Changing a nanobody against a YybH family protein

Our target is a YybH family protein from Edaphobacter aggregans: MHAKLPEEVDSLFFEAMNQGDIDAAVAFHEPTARWLQQSGKIISGLPDIRTELLGFLALKPKFTAEITALASGDENVALTRSTWSLMGTDANGQPVTMGAKSTEVVRRQSDGTWLFAIIAPGAD

Our starting nanobody, numbered sequentially along the chain: QVQLVETGGGLVQAGGSLRLSCAASGSDFIRYVMGWFRQAPGKEREFVATINPRGSSTYYADSVKGRFTISRDNGKNMVYLQMHSLKPEDTAIYYCAAAPNYWYVTENQYDYWGQGTQVTVSS

The predicted pose of the binder on its target:
Amino acid sequence: MHAKLPEEVDSLFFEAMNQGDIDAAVAFHEPTARWLQQSGKIISGLPDIRTELLGFLALKPKFTAEITALASGDENVALTRSTWSLMGTDANGQPVTMGAKSTEVVRRQSDGTWLFAIIAPGAD
Amino acid sequence: QVQLVETGGGLVQAGGSLRLSCAASGSDFIRYVMGWFRQAPGKEREFVATINPRGSSTYYADSVKGRFTISRDNGKNMVYLQMHSLKPEDTAIYYCAAAPNYWYVTENQYDYWGQGTQVTVSS
């Protein structure tokens, strides 16, 4: 699935994560995407983003999210916001419920689809 | 290292209100997710509420939704729990806690804890 609207980057990404599809989840990111964690740590590029996403997938997560988007006037870039939570299970078999409010920058590609350029979990 | 001190506990009649405060000292308070937990006599400590570093996103246990409000003042390094419509089952020691990334309902994800403040709700 390809995102044809800015908010679809978020929704299709969460669907991929709910299906455990790491390749699809990573594919919603630009090769140069950067992920800013609430701690201030910056994760750059697809290999490091993949590692972070695998950490979430180890929880066998079920994400739910509410998503909004605002595209720039020329519609080449957009701000998306998600309020998301997940339910899952940690390595010790104990239940995990967690979440955040995240902000992303998504960018329109030459083929008219959209990808994450910057991801800030916990940023509003 | 963050040090947390809760205040504002006490005895209150059922249906009443109480506001708990948590003063944080040490480094970098504004980067932490903050939470409130409580422990009633003979029970395990349970999640109450959490708030993200900027104060823009909150999450509540079902048992307190609509009655409790978590907030923070990053200029004063304070976290608050405003409690309304208190019930005897809200009687517990209330703890303030801090975590570095995401909000969690499980206590083992929080790195720093206060020593707690007692809330007693009489019928």

Every structure and binding outcome here is computed rather than measured.

We begin with N108Y in CDR3, where the binder's Asn108 only grazes the target's Gln94. When we introduce it, predicted binding holds about steady. The tyrosine hydrogen bonds to the target's Asp90 and the backbone of Gln94 and Pro95, but these contacts apparently add little, so we leave it behind.

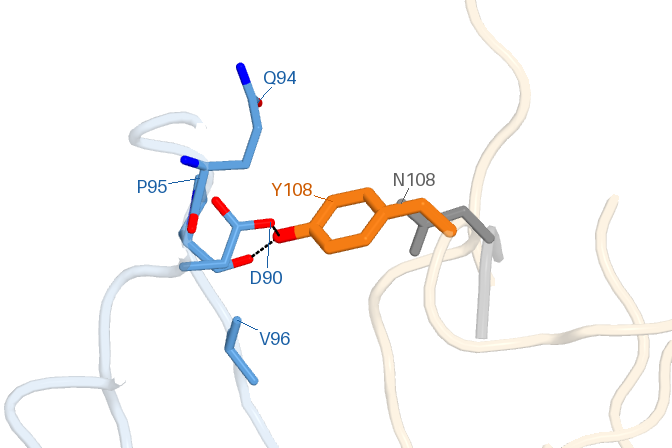
N108Y near the target's Asp90, Gln94 and Pro95, with the old side chain gray, the new one orange and target residues blue. In every panel, a dashed line is a polar contact in that particular model; the text goes by what most predictions agree on, which may be fewer bonds.

Next comes R31K/W103Y. In CDR1, Arg31 hydrogen bonds to the backbone of the target's Ser39. In CDR3, Trp103 covers the target's Ser85, Thr97, Met98 and Gly99, pairing backbones with Gly99. In summary, predicted binding moves downward. The mutant has no reliable pose; a smaller ring may cover that strand less well, but either change could be responsible.

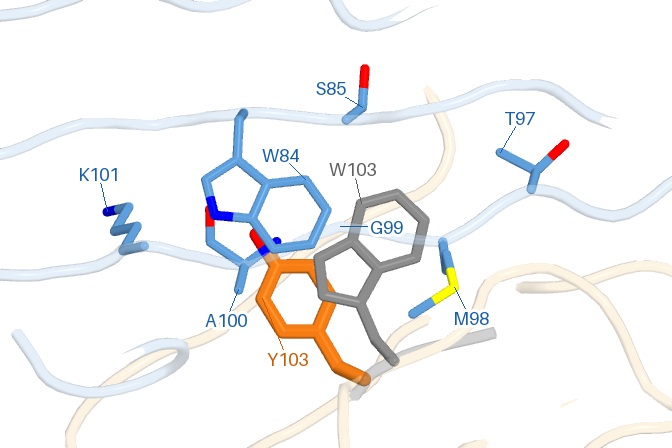
W103Y beside the target's Ser85, Thr97, Met98 and Gly99.

In Y59R/Y104R, we replace CDR2's Tyr59, which brushes the target's Thr97, and CDR3's Tyr104, which rests on the target's Met98. Note that this pair weakens predicted affinity. Its placement is uncertain, though a charged arginine plausibly suits the greasy methionine less than a ring does.

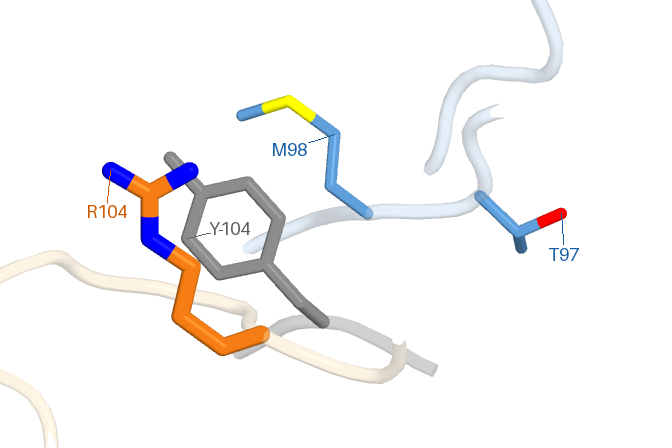
Y104R laid onto the parent's pose, near the target's Thr97 and Met98.

R54I/W103L changes Trp103 along with CDR2's Arg54, which forms a salt bridge with the target's Asp124. Against the parent sequence, the predicted outcome is a loss. No trustworthy pose emerges. Isoleucine cannot form that bridge and leucine lacks tryptophan's broad face, so both are suspects.

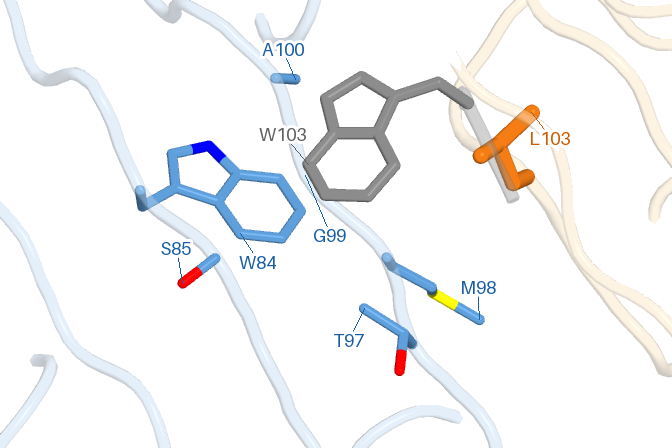
W103L beside the target's Ser85, Thr97, Met98 and Gly99.

Now consider Y102N. CDR3's Tyr102 nestles among the target's Phe56, Trp84, Met98 and Pro121. The takeaway is that predicted binding deteriorates. The model cannot place this mutant confidently, probably because a small polar amide is a poor filling for a hydrophobic pocket.

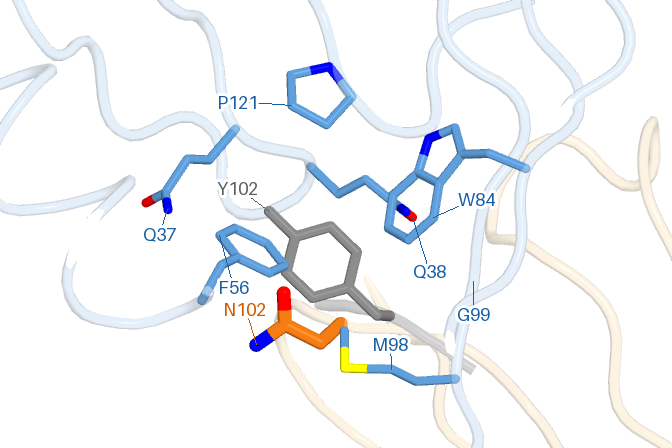
Y102N laid onto the parent's pose, near the target's Phe56, Trp84, Met98 and Pro121.

S56T/S57R takes us to CDR2, where Ser56 hydrogen bonds to the target's Asp124 and Ser57 lightly touches the target's Lys101. This mutant is predicted to engage the target less tightly than the parent. Its pose is unresolved, but arginine might repel the lysine, or threonine's methyl might crowd the aspartate.

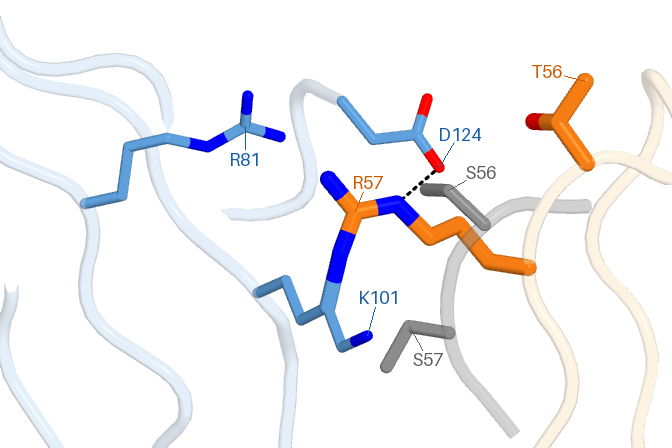
S56T/S57R near the target's Arg81, Lys101 and Asp124.

S57T/Y102R changes the serine beside the target's Lys101 and the tyrosine in the pocket. With both introduced, predicted binding declines. There is no dependable pose. Burying arginine's charge looks the likelier cost, though we cannot separate the two changes.

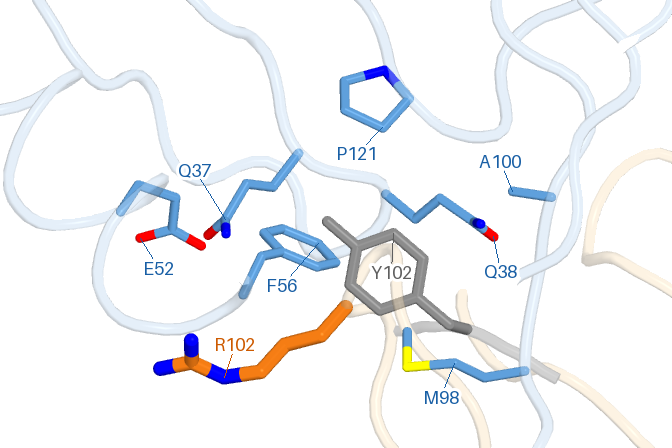
Y102R laid onto the parent's pose, near the target's Phe56, Met98 and Pro121.

S56D/W103M replaces the serine bonded to the target's Asp124 and the tryptophan lying over its strand. The predicted direction is downward, with no convincing pose. Aspartate could repel Asp124, and flexible methionine may substitute poorly for a flat ring.

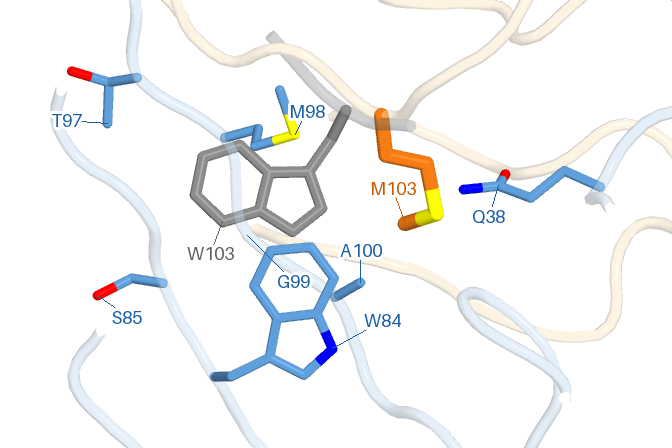
W103M beside the target's Ser85, Thr97, Met98 and Gly99.

In R31G/V105T, we change the arginine touching the target's Ser39 and CDR3's Val105, which sits against the target's Thr97 and pairs with its backbone. This improves predicted affinity, and the mutant becomes our parent sequence. Thr105 keeps the pairing and adds a hydrogen bond to that backbone. Gly31 hardly reaches the target, while the binder's Asn101 now meets the target's Gln37 and bonds to the Gln38 backbone. The new hydroxyl may help, as may the room glycine leaves.

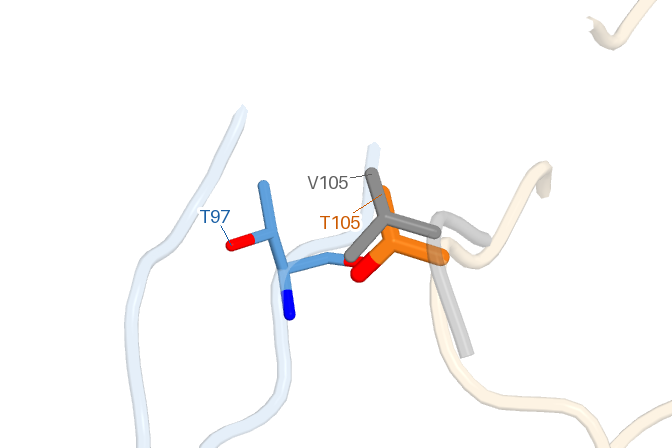
V105T beside the target's Thr97.

S56D/Y104N alters the binder's contacts with the target's Asp124 and Met98, respectively. Compared with the new parent, the prediction is a loss. Asp56 puts like charges together where a hydrogen bond used to be, a likely penalty. Asn104 still touches Met98, but offers less nonpolar surface, and the binder's Asn101 loses its bond to the target's Gln38.

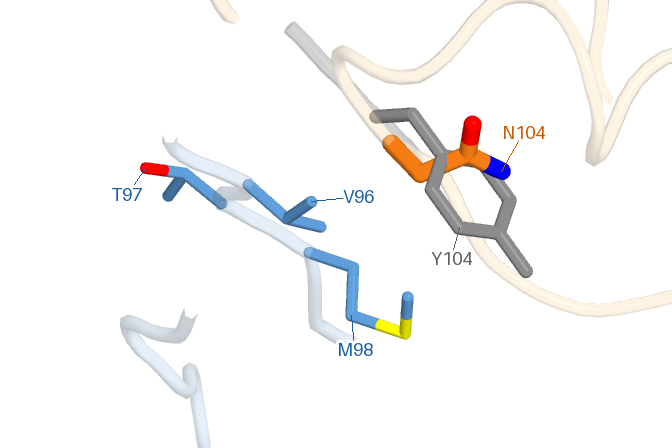
Y104N near the target's Val96, Thr97 and Met98.

Y102F removes just the hydroxyl from the tyrosine in the pocket, which in this parent also touches the target's Ala100. The takeaway here is weaker predicted binding. Phenylalanine touches the same residues, while the binder's Asn101 slips off the target's Gln37. The hydroxyl seems to matter, although the contacts do not show why.

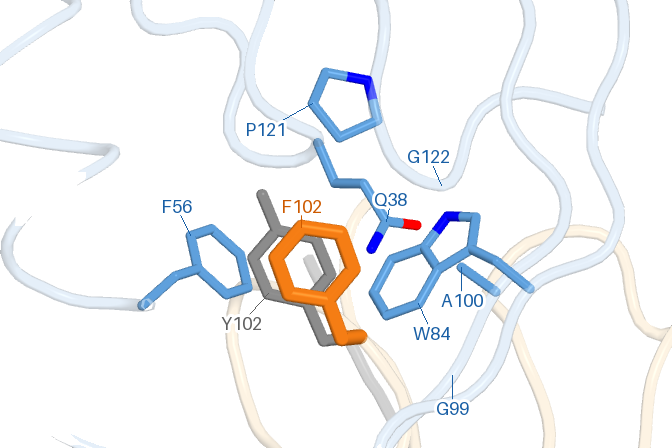
Y102F among the target's Phe56, Trp84, Ala100 and Pro121.

Y102A trims that same pocket residue to a methyl group. This binder is predicted to engage the target far less tightly than the parent. It has no credible pose, presumably because the pocket is left largely empty.

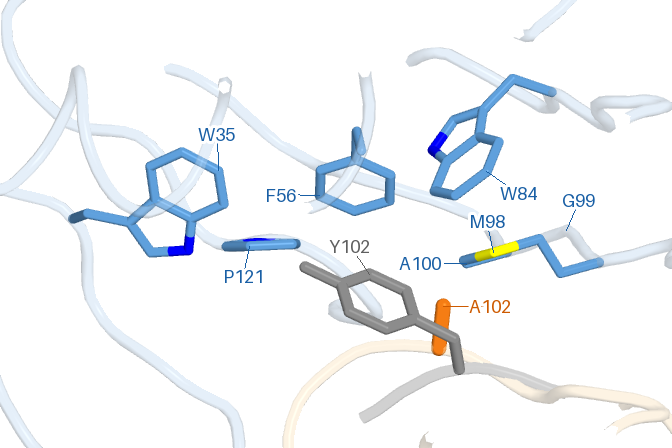
Y102A among the target's Phe56, Trp84, Met98 and Pro121.

For S57D/Y59R, recall that Ser57 lies against the target's Lys101 and Tyr59 skims the target's Thr97. When we introduce the pair, predicted binding improves, and we carry both forward. Asp57 stays against the lysine, while Arg59 makes no lasting contact. Opposite charges may attract, but no salt bridge appears, and neither change is tested alone.

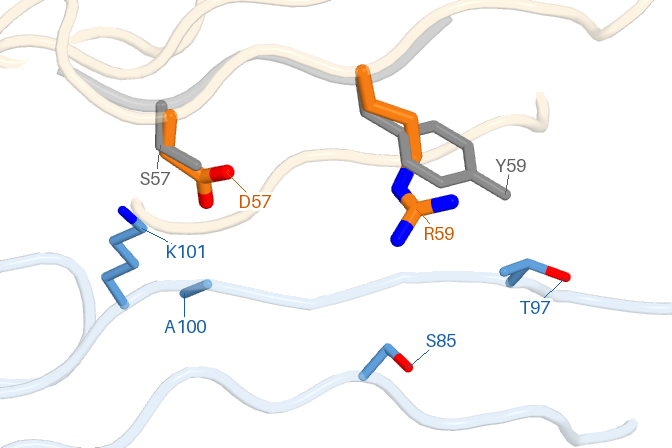
S57D/Y59R near the target's Thr97 and Lys101.

A99V changes the binder's Ala99, a CDR3 residue with no consistent target contact. Predicted binding moves sharply upward, making this our parent sequence. Valine makes no consistent contact either, so the interface does not explain the gain. Perhaps its branched side chain braces CDR3 in a suitable shape.

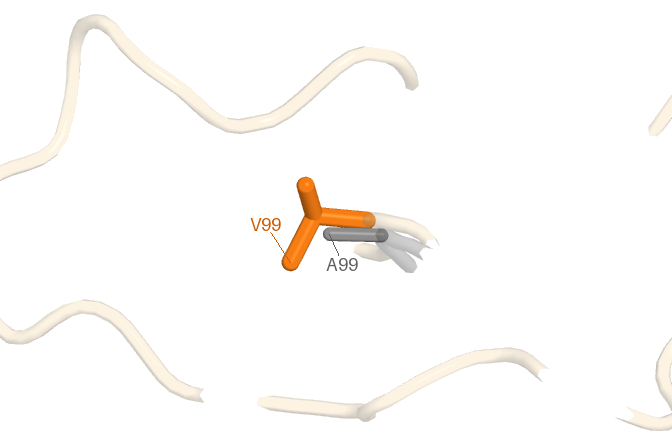
A99V, with no target residue close enough to draw.

D57W replaces the aspartate resting against the target's Lys101. This greatly weakens predicted affinity. Tryptophan reaches further, touching the target's Ala100, Lys101 and Asp124, but the binder's Thr106 loses a hydrogen bond to the target's Thr97 backbone. The bulk may shift the binder, and the complementary charge is gone.

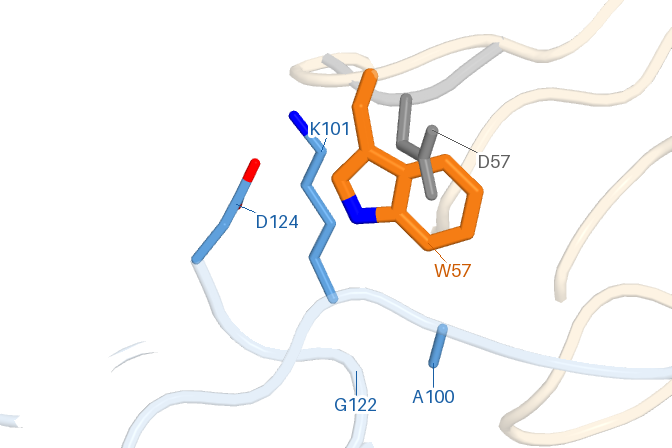
D57W near the target's Ala100, Lys101 and Asp124.

Now take W103Y alone, at the tryptophan spanning the target's Ser85 and Thr97 through Gly99. Relative to the parent, we get a predicted loss. Tyrosine keeps the backbone pairing with Gly99 but gives up Ser85 and Thr97, and the binder's Thr106 and Gln109 leave the target's Val96. The larger ring probably helps seat the whole loop.

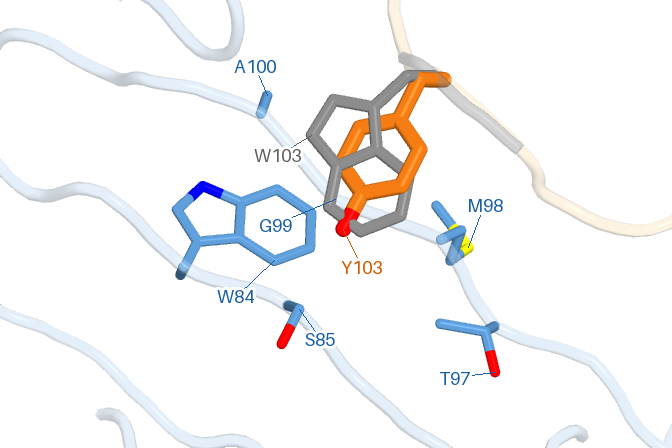
W103Y in this parent, beside the target's Ser85, Thr97, Met98 and Gly99.

G31R/D57S restores two starting residues, replacing the glycine that grazes the target's Gln38 and Ser39 and the aspartate by its Lys101. The takeaway is that predicted binding deteriorates. Arg31 regains its Ser39 bond and Ser57 still touches Lys101, yet the binder's Thr106 and Gln109 lose contacts with the target's Thr97 and Val96, respectively. Either added bulk or lost charge could be the cause.

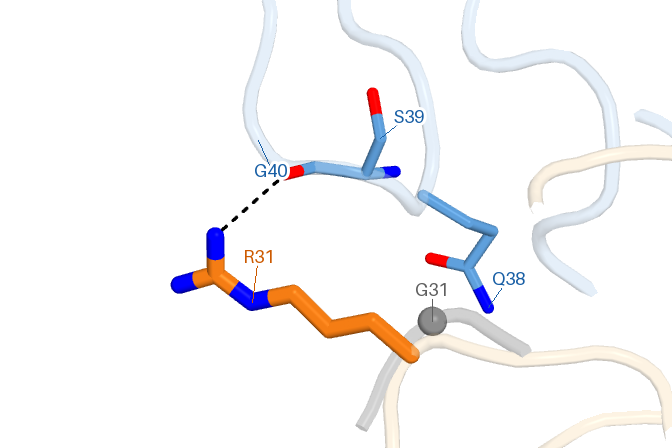
G31R near the target's Gln38, Ser39 and Gly40.

G31V/N101D changes that glycine and the binder's Asn101, which hydrogen bonds to the backbone of the target's Gln38 and Ser39. This mutant is predicted to bind less tightly than the parent. Val31 scarcely meets Gln38, Asp101 keeps only the Gln38 bond, and the binder's Pro53 loses Gln38. Aspartate lacks asparagine's side-chain hydrogen bond donor, which may matter, though valine could also shift the fit.

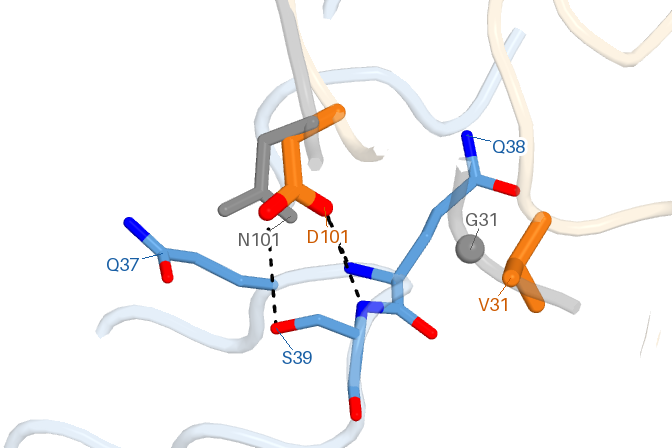
G31V/N101D near the target's Gln37, Gln38 and Ser39.

Our best design overall carries R31G/S57D/Y59R/A99V/V105T. It has a confidently modelled interface and is predicted to bind far better than the start: QVQLVETGGGLVQAGGSLRLSCAASGSDFIGYVMGWFRQAPGKEREFVATINPRGSDTRYADSVKGRFTISRDNGKNMVYLQMHSLKPEDTAIYYCAAVPNYWYTTENQYDYWGQGTQVTVSS

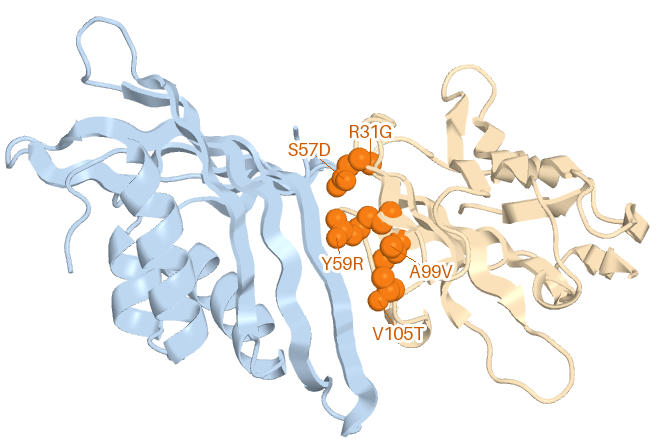
The final complex, with the target pale blue, the binder pale orange and side chains that differ from the start as orange spheres.

So what does this target want? The predictions favor an interface carried by CDR3: tyrosine at 102 in the target's pocket of Phe56, Trp84, Met98 and Pro121, tryptophan at 103 across its Ser85 and Gly99, and probably tyrosine at 104 on its Met98. The binder's Thr105 and Thr106 bond to the target's Thr97 backbone, Asn101 holds the target's Gln38 loop, and valine at 99 helps without steady contact.

Around that core, on evidence mostly from paired changes, the predictions favor glycine at binder position 31, serine at 56 facing the target's Asp124, and aspartate at 57 facing its Lys101. They argue against shrinking or replacing the aromatic anchors, putting negative charge beside Asp124, or adding bulk at 57. Extra contacts alone do not promise better predicted binding.